Tuning a minibinder against ribosomal protein uL24

The target is large ribosomal subunit protein uL24: MAKIKKGDLVQVITGAKAERGGDRGKQGKVLRVFPDTNRVLVEGINRVTKHTKVGQSQRGTKTGGIEVVEASIHISNVALVDPSTKKPTRVGFRTETVERNGKKREVRVRVAKSSGKDI

The starting design is a helical minibinder of 77 residues: RRRLRRLLEELERAVERGEEDDARLYRMIERIIEEARGDPEIRALMRRMQAVLEAGEEDEELDYWDYIDEAMEILNQ

Predicted starting complex, target first:
């Protein structure tokens, strides 16, 4: 799978459909990447309810807060979206040669196979 | 110093072939950081490379080469 970068548009391709309360089919921007675990944080995706307990009352009074936050998802659950077509796309590569520190290095540029445009 | 060089060469090869598994790259960098306990300059360069991975922005491969090349220069002194 092609590397996913911050700012990419992705679509969720796994899980329950959006009409049944899941995220499959939803698109969002990648807000953050977690390279150590191959996970990403996607805007508006995988929102979970966080319950925070703030101490225990001696009287057993219930305390805490409720917060809705995006949780990370593994990159295998998303597909890159071609920004020109707004549809998920397979990704190809082209190479560019750059010179650095007296050496020629090849870098890979992602290309959307649906439009032939760089991502 | 021989083990540290080997690990850096492995990282160099992974970047040259366009390794797409960020978790693998991250773990390779962590092993180098652990091995370079006596070399704070190499450790700092590798942590900067980790920061580039975590930023996830364009042109990151050029930044990788800057850090790898400088680390190898230090090792060859």
């Amino acid at each position: 799978m092609a590397k996913i970068k911050k700012g990419d548009l992705v679509q969720v391709i796994t899980g329950a459909k959006a009409e049944r309360g899941g995220d499959r089919g939803k698109q969002g921007k990648v807000l953050r990447v977690f390279p150590d675990t191959n996970r990403v944080l996607v805007e508006g995706i995988n929102r979970v309810t966080k319950h925070t307990k703030v101490g225990q009352s001696q009287r057993g009074t219930k305390t805490g807060g409720i917060e809705v936050v995006e949780a990370s998802i593994h990159i295998s659950n998303v597909a890159l979206v071609d920004p020109s077509t707004k549809k998920p796309t397979r990704v190809g590569f082209r190479t560019e040669t750059v010179e650095r520190n007296g050496k020629k290095r090849e870098v890979r540029v992602r290309v959307a196979k649906s439009s032939g445009k760089d991502i | 110093r021989r083990r540290l060089r080997r690990l850096l060469e492995e990282l160099e090869r992974a970047v040259e072939r366009g390794e797409e598994d960020d978790a693998r790259l991250y773990r390779m960098i962590e092993r180098i950081i652990e091995e370079a306990r006596g070399d704070p300059e190499i450790r700092a360069l590798m942590r900067r490379m980790q920061a580039v991975l975590e930023a996830g922005e364009e042109d990151e491969e050029l930044d990788y080469w800057d850090y790898i090349d400088e680390a190898m220069e230090i090792l060859n002194q």

The site on the target has two main parts. One combines Lys3, Lys5 and Lys6 with a patch around Pro35, Asp36 and Asn38. The other lies along strands where Val98 and Val107 sit among the positively charged Arg100, Arg105 and Arg108. The binder meets the first largely with helices 2 and 3, and the second largely with helix 4.

Every structure and outcome here is computed, and none comes from a binding experiment. Each round makes changes to the parent, the best binder so far.

What do p.Glu30Arg, p.Glu61Tyr and p.Asp66Phe do together? Glu30 has no steady target contact, Glu61 rests on target Val107 and hydrogen-bonds to the backbone of target Arg108, and Asp66 forms a salt bridge with target Arg100. The variant scores below the parent. It has no reliable modelled pose, but removing two acids from a face that meets arginines is a plausible cause.

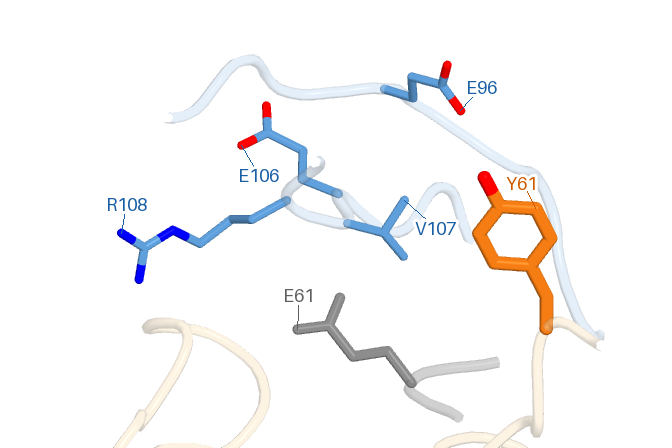
The p.Glu61Tyr change, laid onto the parent's pose near target Val107 and Arg108, with the old side chain gray, the new one orange and target residues blue. Only one of the repeated predictions is pictured each time, with dashes for its possible hydrogen bonds; some don't hold up in repeat predictions, and the text doesn't count them.

How does helix 4 take p.Glu61Phe and p.Leu62Tyr? Glu61 contacts target Val107 and Arg108, while Leu62 lies against target Val98 and Arg100. The pair is predicted to weaken binding greatly. The binder's placement becomes uncertain, so crowding by the two rings is only a guess.

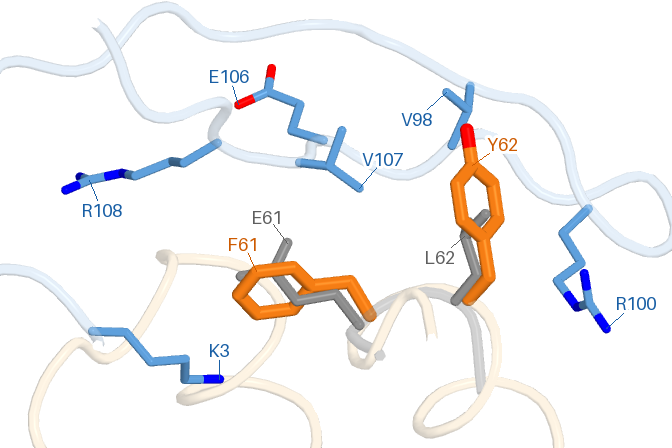
The p.Glu61Phe and p.Leu62Tyr changes near target Val98, Arg100, Val107 and Arg108.

What about p.Arg17Trp with p.Glu20Met? Arg17, in helix 1, grazes target Arg108, and the loop residue Glu20 pairs with that arginine while touching target Phe93. This design is predicted to bind more weakly. No dependable pose emerges, though methionine cannot replace the salt bridge, which may matter.

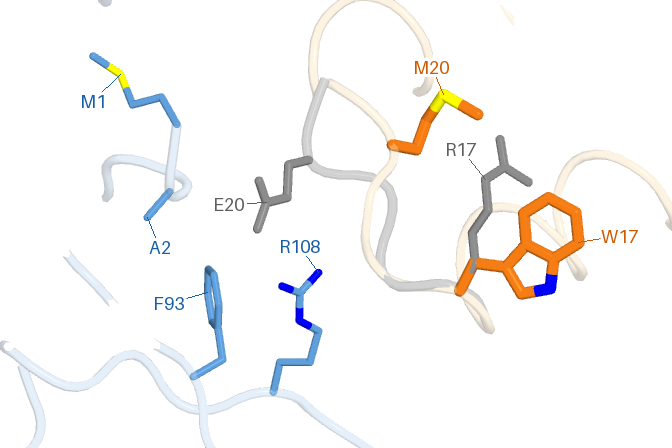
The p.Glu20Met and p.Arg17Trp changes, laid onto the parent's pose near target Phe93 and Arg108.

Where do p.Asp22Trp and p.Leu62Asp lead? Asp22, in helix 2, bridges to target Lys3 and touches target Pro35, while Leu62 covers target Val98 and Arg100. The result scores far below the parent. Its contacts are uncertain, but giving up both a charge pair and a nonpolar contact could explain the drop.

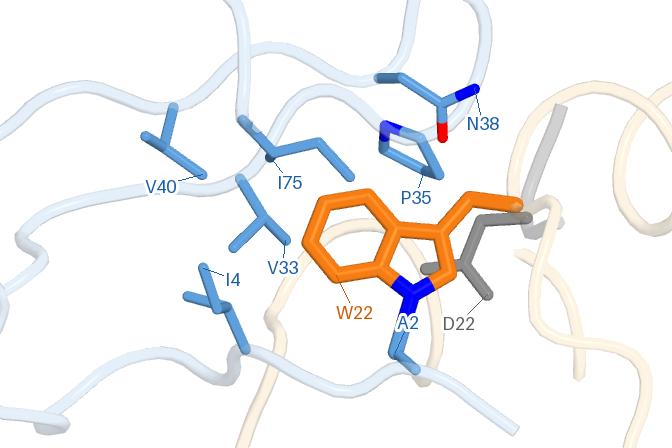
The p.Asp22Trp change among target Ile4, Val33, Pro35 and Asn38.

What happens at the rim with p.Arg17Gln and p.Glu57Trp? Arg17 only brushes target Arg108, as the loop residue Glu57 does target Lys5. The changes are expected to hurt badly, and the binder cannot be placed with confidence. Such faint original contacts do not explain the loss.

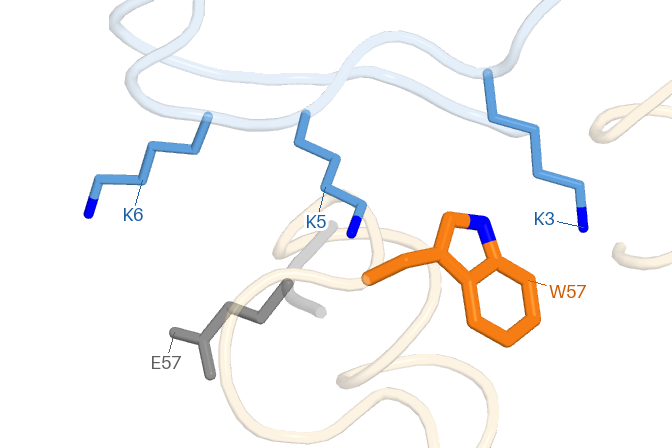
The p.Glu57Trp change near target Lys3, Lys5 and Lys6.

How do p.Glu16Leu and p.Asp22Lys fare? Both old residues form salt bridges, Glu16 from helix 1 to target Arg105 and Asp22 to target Lys3. The variant is predicted to bind far more weakly. There is no trustworthy pose, but both charge pairs are removed, and the new lysine may repel target Lys3.

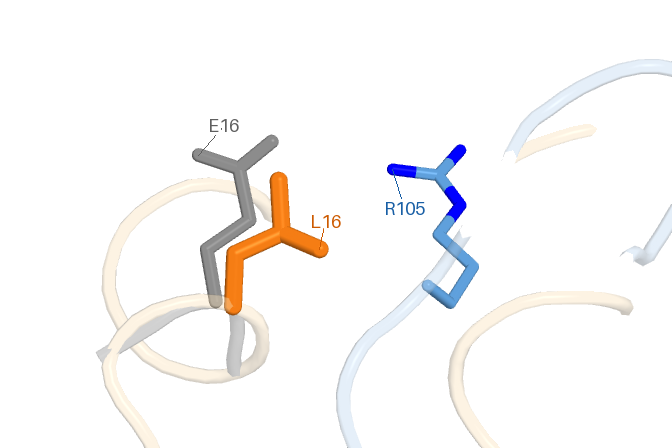
The p.Glu16Leu change, laid onto the parent's pose beside target Arg105.

What comes of p.Glu57Asp and p.Trp65Gln? Glu57 just reaches target Lys5, and Trp65, in helix 4, lies against target Arg105. Together they are predicted to weaken binding sharply, leaving the pose unresolved. Aromatic rings pair well with arginine's flat, charged group, so the lost ring is a reasonable suspect.

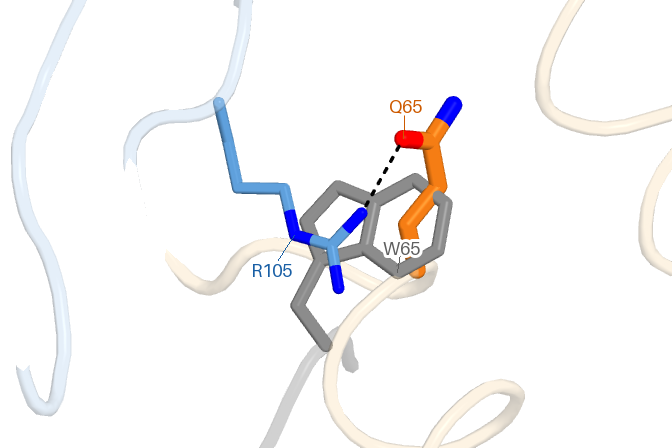
The p.Trp65Gln change beside target Arg105.

And p.Glu54Asp with p.Asp69Leu? Glu54, in helix 3, leans on target Pro35, and Asp69, in helix 4, pairs with target Arg105. This variant scores far below the parent. Without a clear pose, a shorter reach toward the proline and the missing salt bridge both remain possible causes.

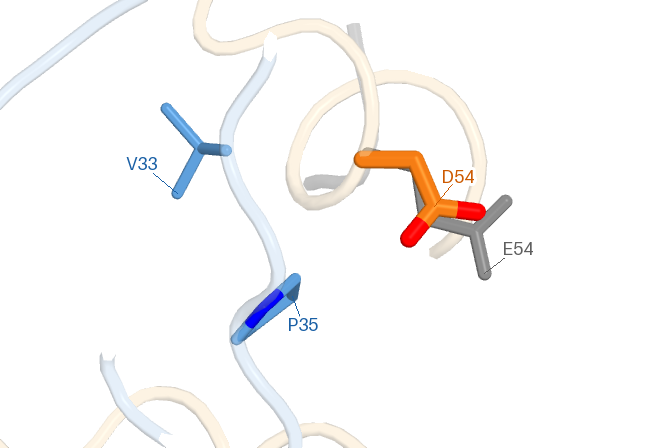
The p.Glu54Asp change near target Val33 and Pro35.

What is the effect of p.Tyr26Glu and p.Asp66Glu? Tyr26, in helix 2, covers target Pro35 and Asp36, while Asp66 bridges to target Arg100. The combination is expected to hurt a great deal. New contacts cannot be assigned, but the first change probably costs packing and may set one acid against another.

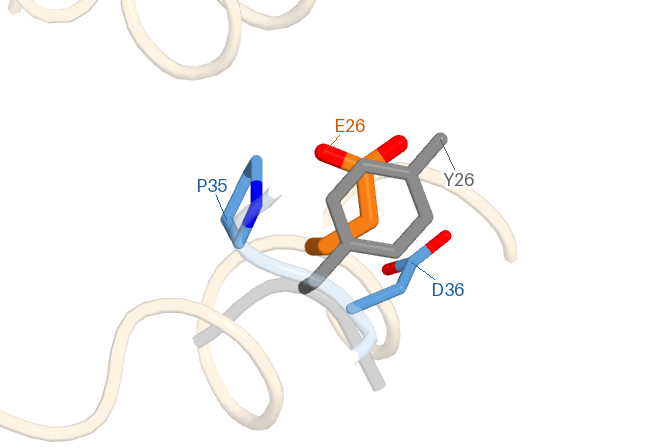
The p.Tyr26Glu change near target Pro35 and Asp36.

How do p.Leu25Phe and p.Glu61Gln compare with the parent, still the starting design? Leu25, in helix 2, makes no lasting target contact, while Glu61 touches target Val107 and bonds to the backbone of target Arg108. The variant is predicted to bind far more tightly and becomes the parent. Gln61 keeps both contacts, Phe25 stays off the target, and binder Asp66 now also nestles against target Arg100. These small differences hardly explain the gain. A neutral amide may be easier to bury beside valine, or phenylalanine may steady the fold.

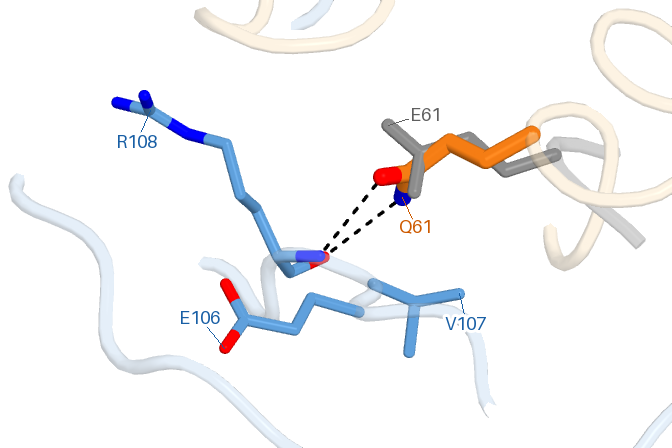
The p.Glu61Gln change near target Glu106, Val107 and Arg108.

What do p.Trp65Tyr and p.Tyr67Arg do in helix 4? Trp65 rests on target Arg105, and Tyr67 has no steady partner on the target. The design scores above the parent, so both changes carry forward. Tyr65 still meets the arginine and adds a hydrogen bond to the backbone of target Glu106, although binder Asp66 loses its extra packing. The new bond may contribute, but an indirect effect of Arg67, which stays off the target, is also possible.

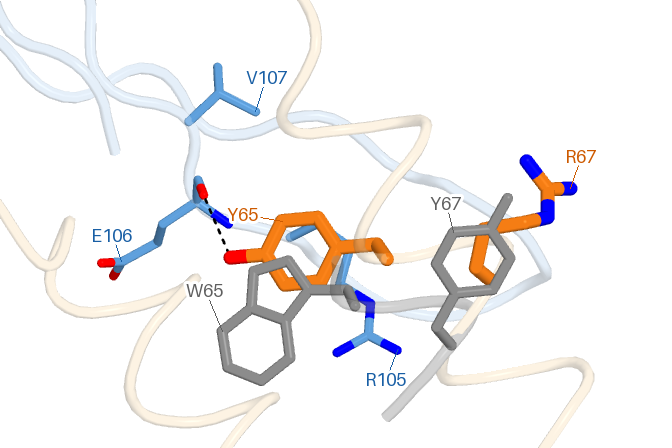
The p.Trp65Tyr and p.Tyr67Arg changes, with target Arg105, Glu106 and Val107.

What follows from p.Leu45Ala and p.Asp59Asn? Leu45, in helix 3, has no regular target contact, and the loop residue Asp59 skims target Lys5. The variant scores about level with the parent, which stays. Neither new residue holds onto the target, which fits a minor role for both positions.

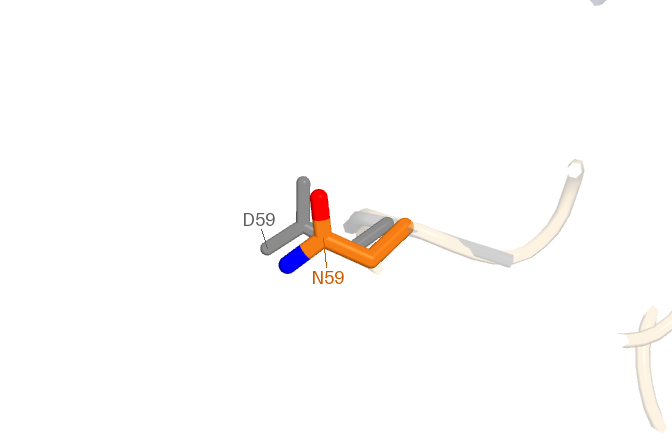
The p.Asp59Asn change, with no target residue close enough to draw.

How does the binder respond to p.Glu20Leu, p.Ala23Ser and p.Tyr26Gln? In the current parent, Glu20 pairs with target Lys3, the backbone of Ala23 hydrogen-bonds to target Pro35 and Asn38, and Tyr26 lies on target Asp36. The trio is predicted to weaken binding severely. Leu20 and Gln26 scarcely reach their partners, and Ser23 loses both bonds. Binder Asp21 and Asp22 also let go of target Asn38 and Ala2, respectively. The start of helix 2 seems to loosen, and a salt bridge gained between binder Glu60 and target Lys3 does not make up for it.

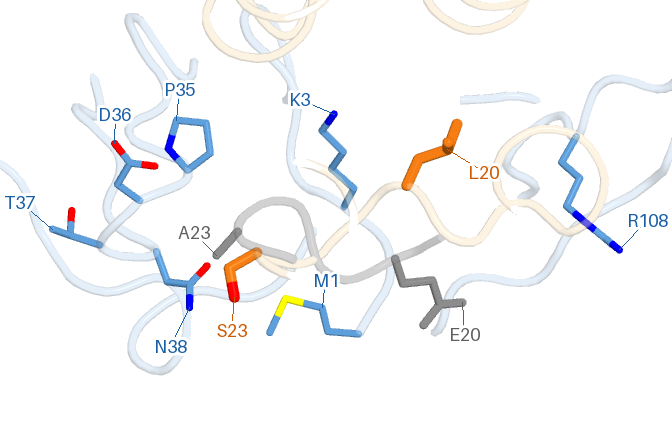
The p.Ala23Ser and p.Glu20Leu changes near target Lys3, Pro35 and Asn38.

What about p.Asp22Trp, p.Leu62Glu and p.Arg67Tyr? Here Asp22 touches target Ala2 and Pro35 and bonds to the alanine's backbone, Leu62 sits on target Val98 and Val107, and Arg67 has no steady target contact. The set is expected to hurt. Trp22 spreads across target residues including Ile4, Val33, Val40 and Ile75, Glu62 gains a salt bridge to target Arg100 but leaves target Val107, and binder Gly18 bonds to target Met1. The added contacts may not repay the cost of fitting a large ring or putting a charge beside valine.

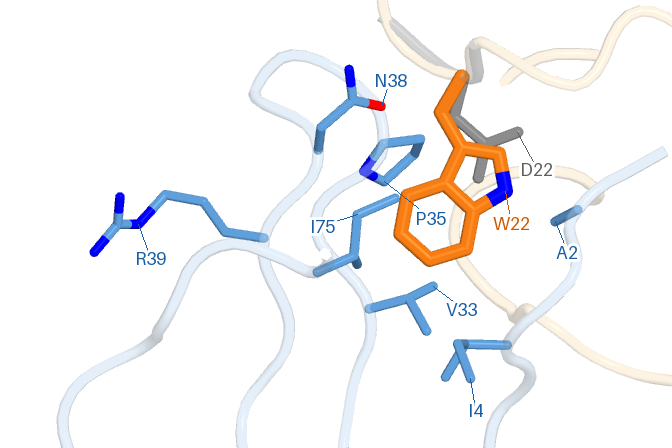
The p.Asp22Trp change among target Ala2, Ile4, Val33, Pro35 and Ile75.

Where do p.Glu12Asp, p.Gln61Glu and p.Asp66Glu leave the design? Glu12, in helix 1, pairs with target Arg105, Gln61 contacts target Val107 and Arg108, and Asp66 engages target Arg100 and Asn101. The variant is predicted to bind more weakly. Both salt bridges survive, but Glu66 lacks the hydrogen bond to target Asn101, and Glu61 keeps its backbone bond to target Arg108 without the packing. Side-chain length at 66 or the restored charge at 61 could be responsible.

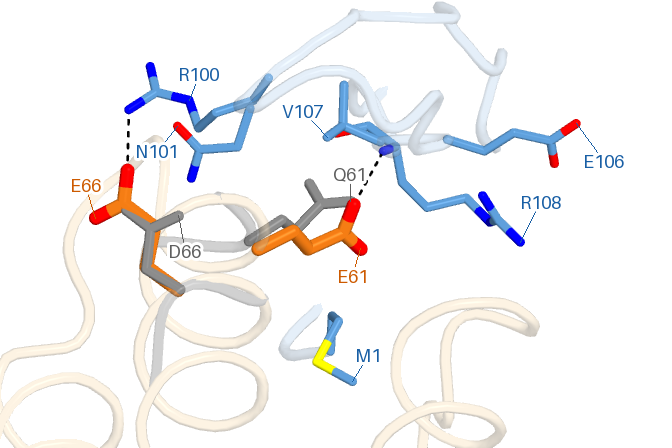
The p.Gln61Glu and p.Asp66Glu changes near target Arg100, Asn101, Val107 and Arg108.

How do p.Gln61Tyr and p.Tyr65Trp fare? Gln61 and Tyr65 both lie along a target strand, bonding to the backbone of target Arg108 and Glu106, respectively. The pair scores below the parent. Trp65 keeps the tyrosine's contacts, so that bond is not unique to tyrosine. Tyr61 touches target Met1, Val107 and Arg108 but loses its hydrogen bond, which seems the likelier cause.

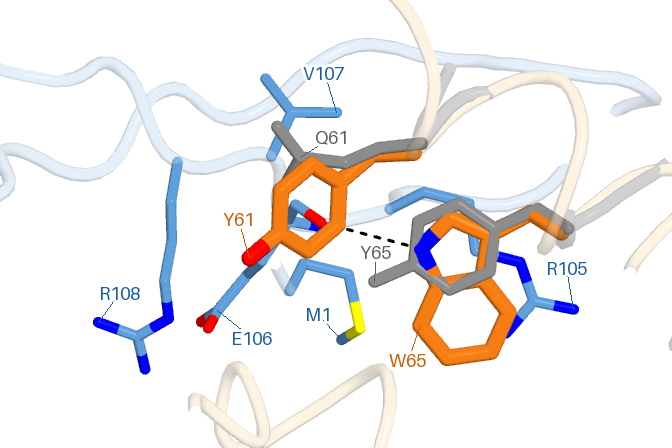
The p.Gln61Tyr and p.Tyr65Trp changes near target Arg105, Glu106, Val107 and Arg108.

What do p.Asp39Glu, in a loop, and p.Ile74Leu, in helix 4, do? Neither old residue has a steady target contact. Predicted binding is about unchanged, and the parent stays. The replacements also remain off the target and are probably too similar to disturb the fold.

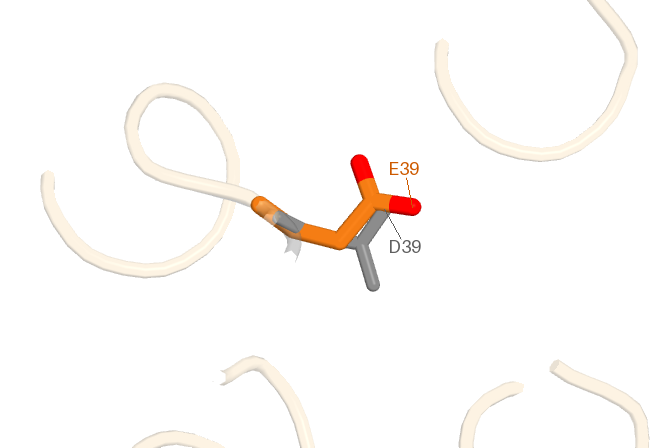
The p.Asp39Glu change, with no target residue near enough to show.

What comes of p.Glu41Arg and p.Gln50Arg, in helix 3, with p.Asp63Glu, in helix 4? None of the old residues makes a lasting target contact. The changes are predicted to strengthen binding, and all are kept. The new residues make no steady target contact either, so contacts do not explain the gain. Altered helix stability or charge balance within the binder is one possibility.

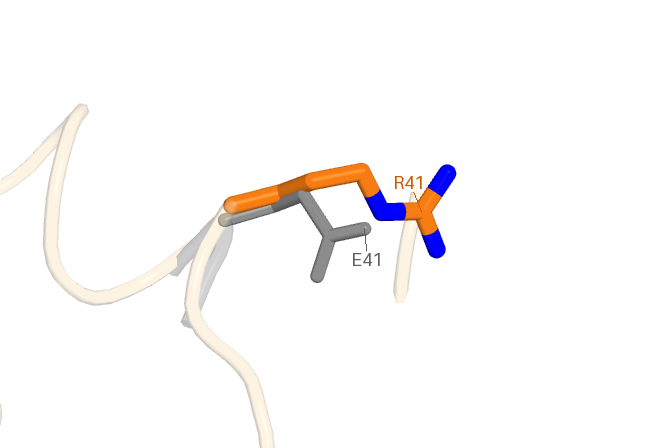
The p.Glu41Arg change, with no target residue close enough to draw.

That design is the best overall and is predicted to bind far more tightly than the start, with a confidently modelled interface. It carries p.Leu25Phe, p.Glu41Arg, p.Gln50Arg, p.Glu61Gln, p.Asp63Glu, p.Trp65Tyr and p.Tyr67Arg.

Its sequence is: RRRLRRLLEELERAVERGEEDDARFYRMIERIIEEARGDPRIRALMRRMRAVLEAGEEDEQLEYYDRIDEAMEILNQ

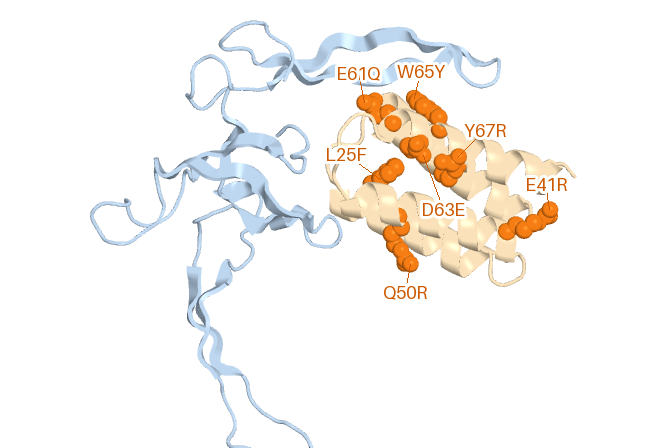
The whole final complex, with the target pale blue, the binder pale orange and side chains that differ from the start as orange spheres.

Because the changes come in groups, lessons about single positions are inferences. The predictions favor acids facing the target's basic residues: binder Glu12, Glu16 and Asp69 around target Arg105, binder Asp22 at target Lys3, and the short binder Asp66 at target Arg100 and Asn101. Around target Pro35 and Asn38, they favor keeping the binder's small Ala23 with its backbone bonds, a hydrogen bond from Asp21, and packing from Tyr26, Leu53 and Glu54.

Along the target's strands, the predictions favor a neutral glutamine at binder position 61 that bonds to the backbone, a nonpolar leucine at 62, and an aromatic ring at 65, with tyrosine in the best design. They argue against rings at 61, acids or tyrosine at 62, tryptophan or lysine at 22, losing the ring at 26, and trading the acids at 16, 20, 66 or 69 for nonpolar side chains.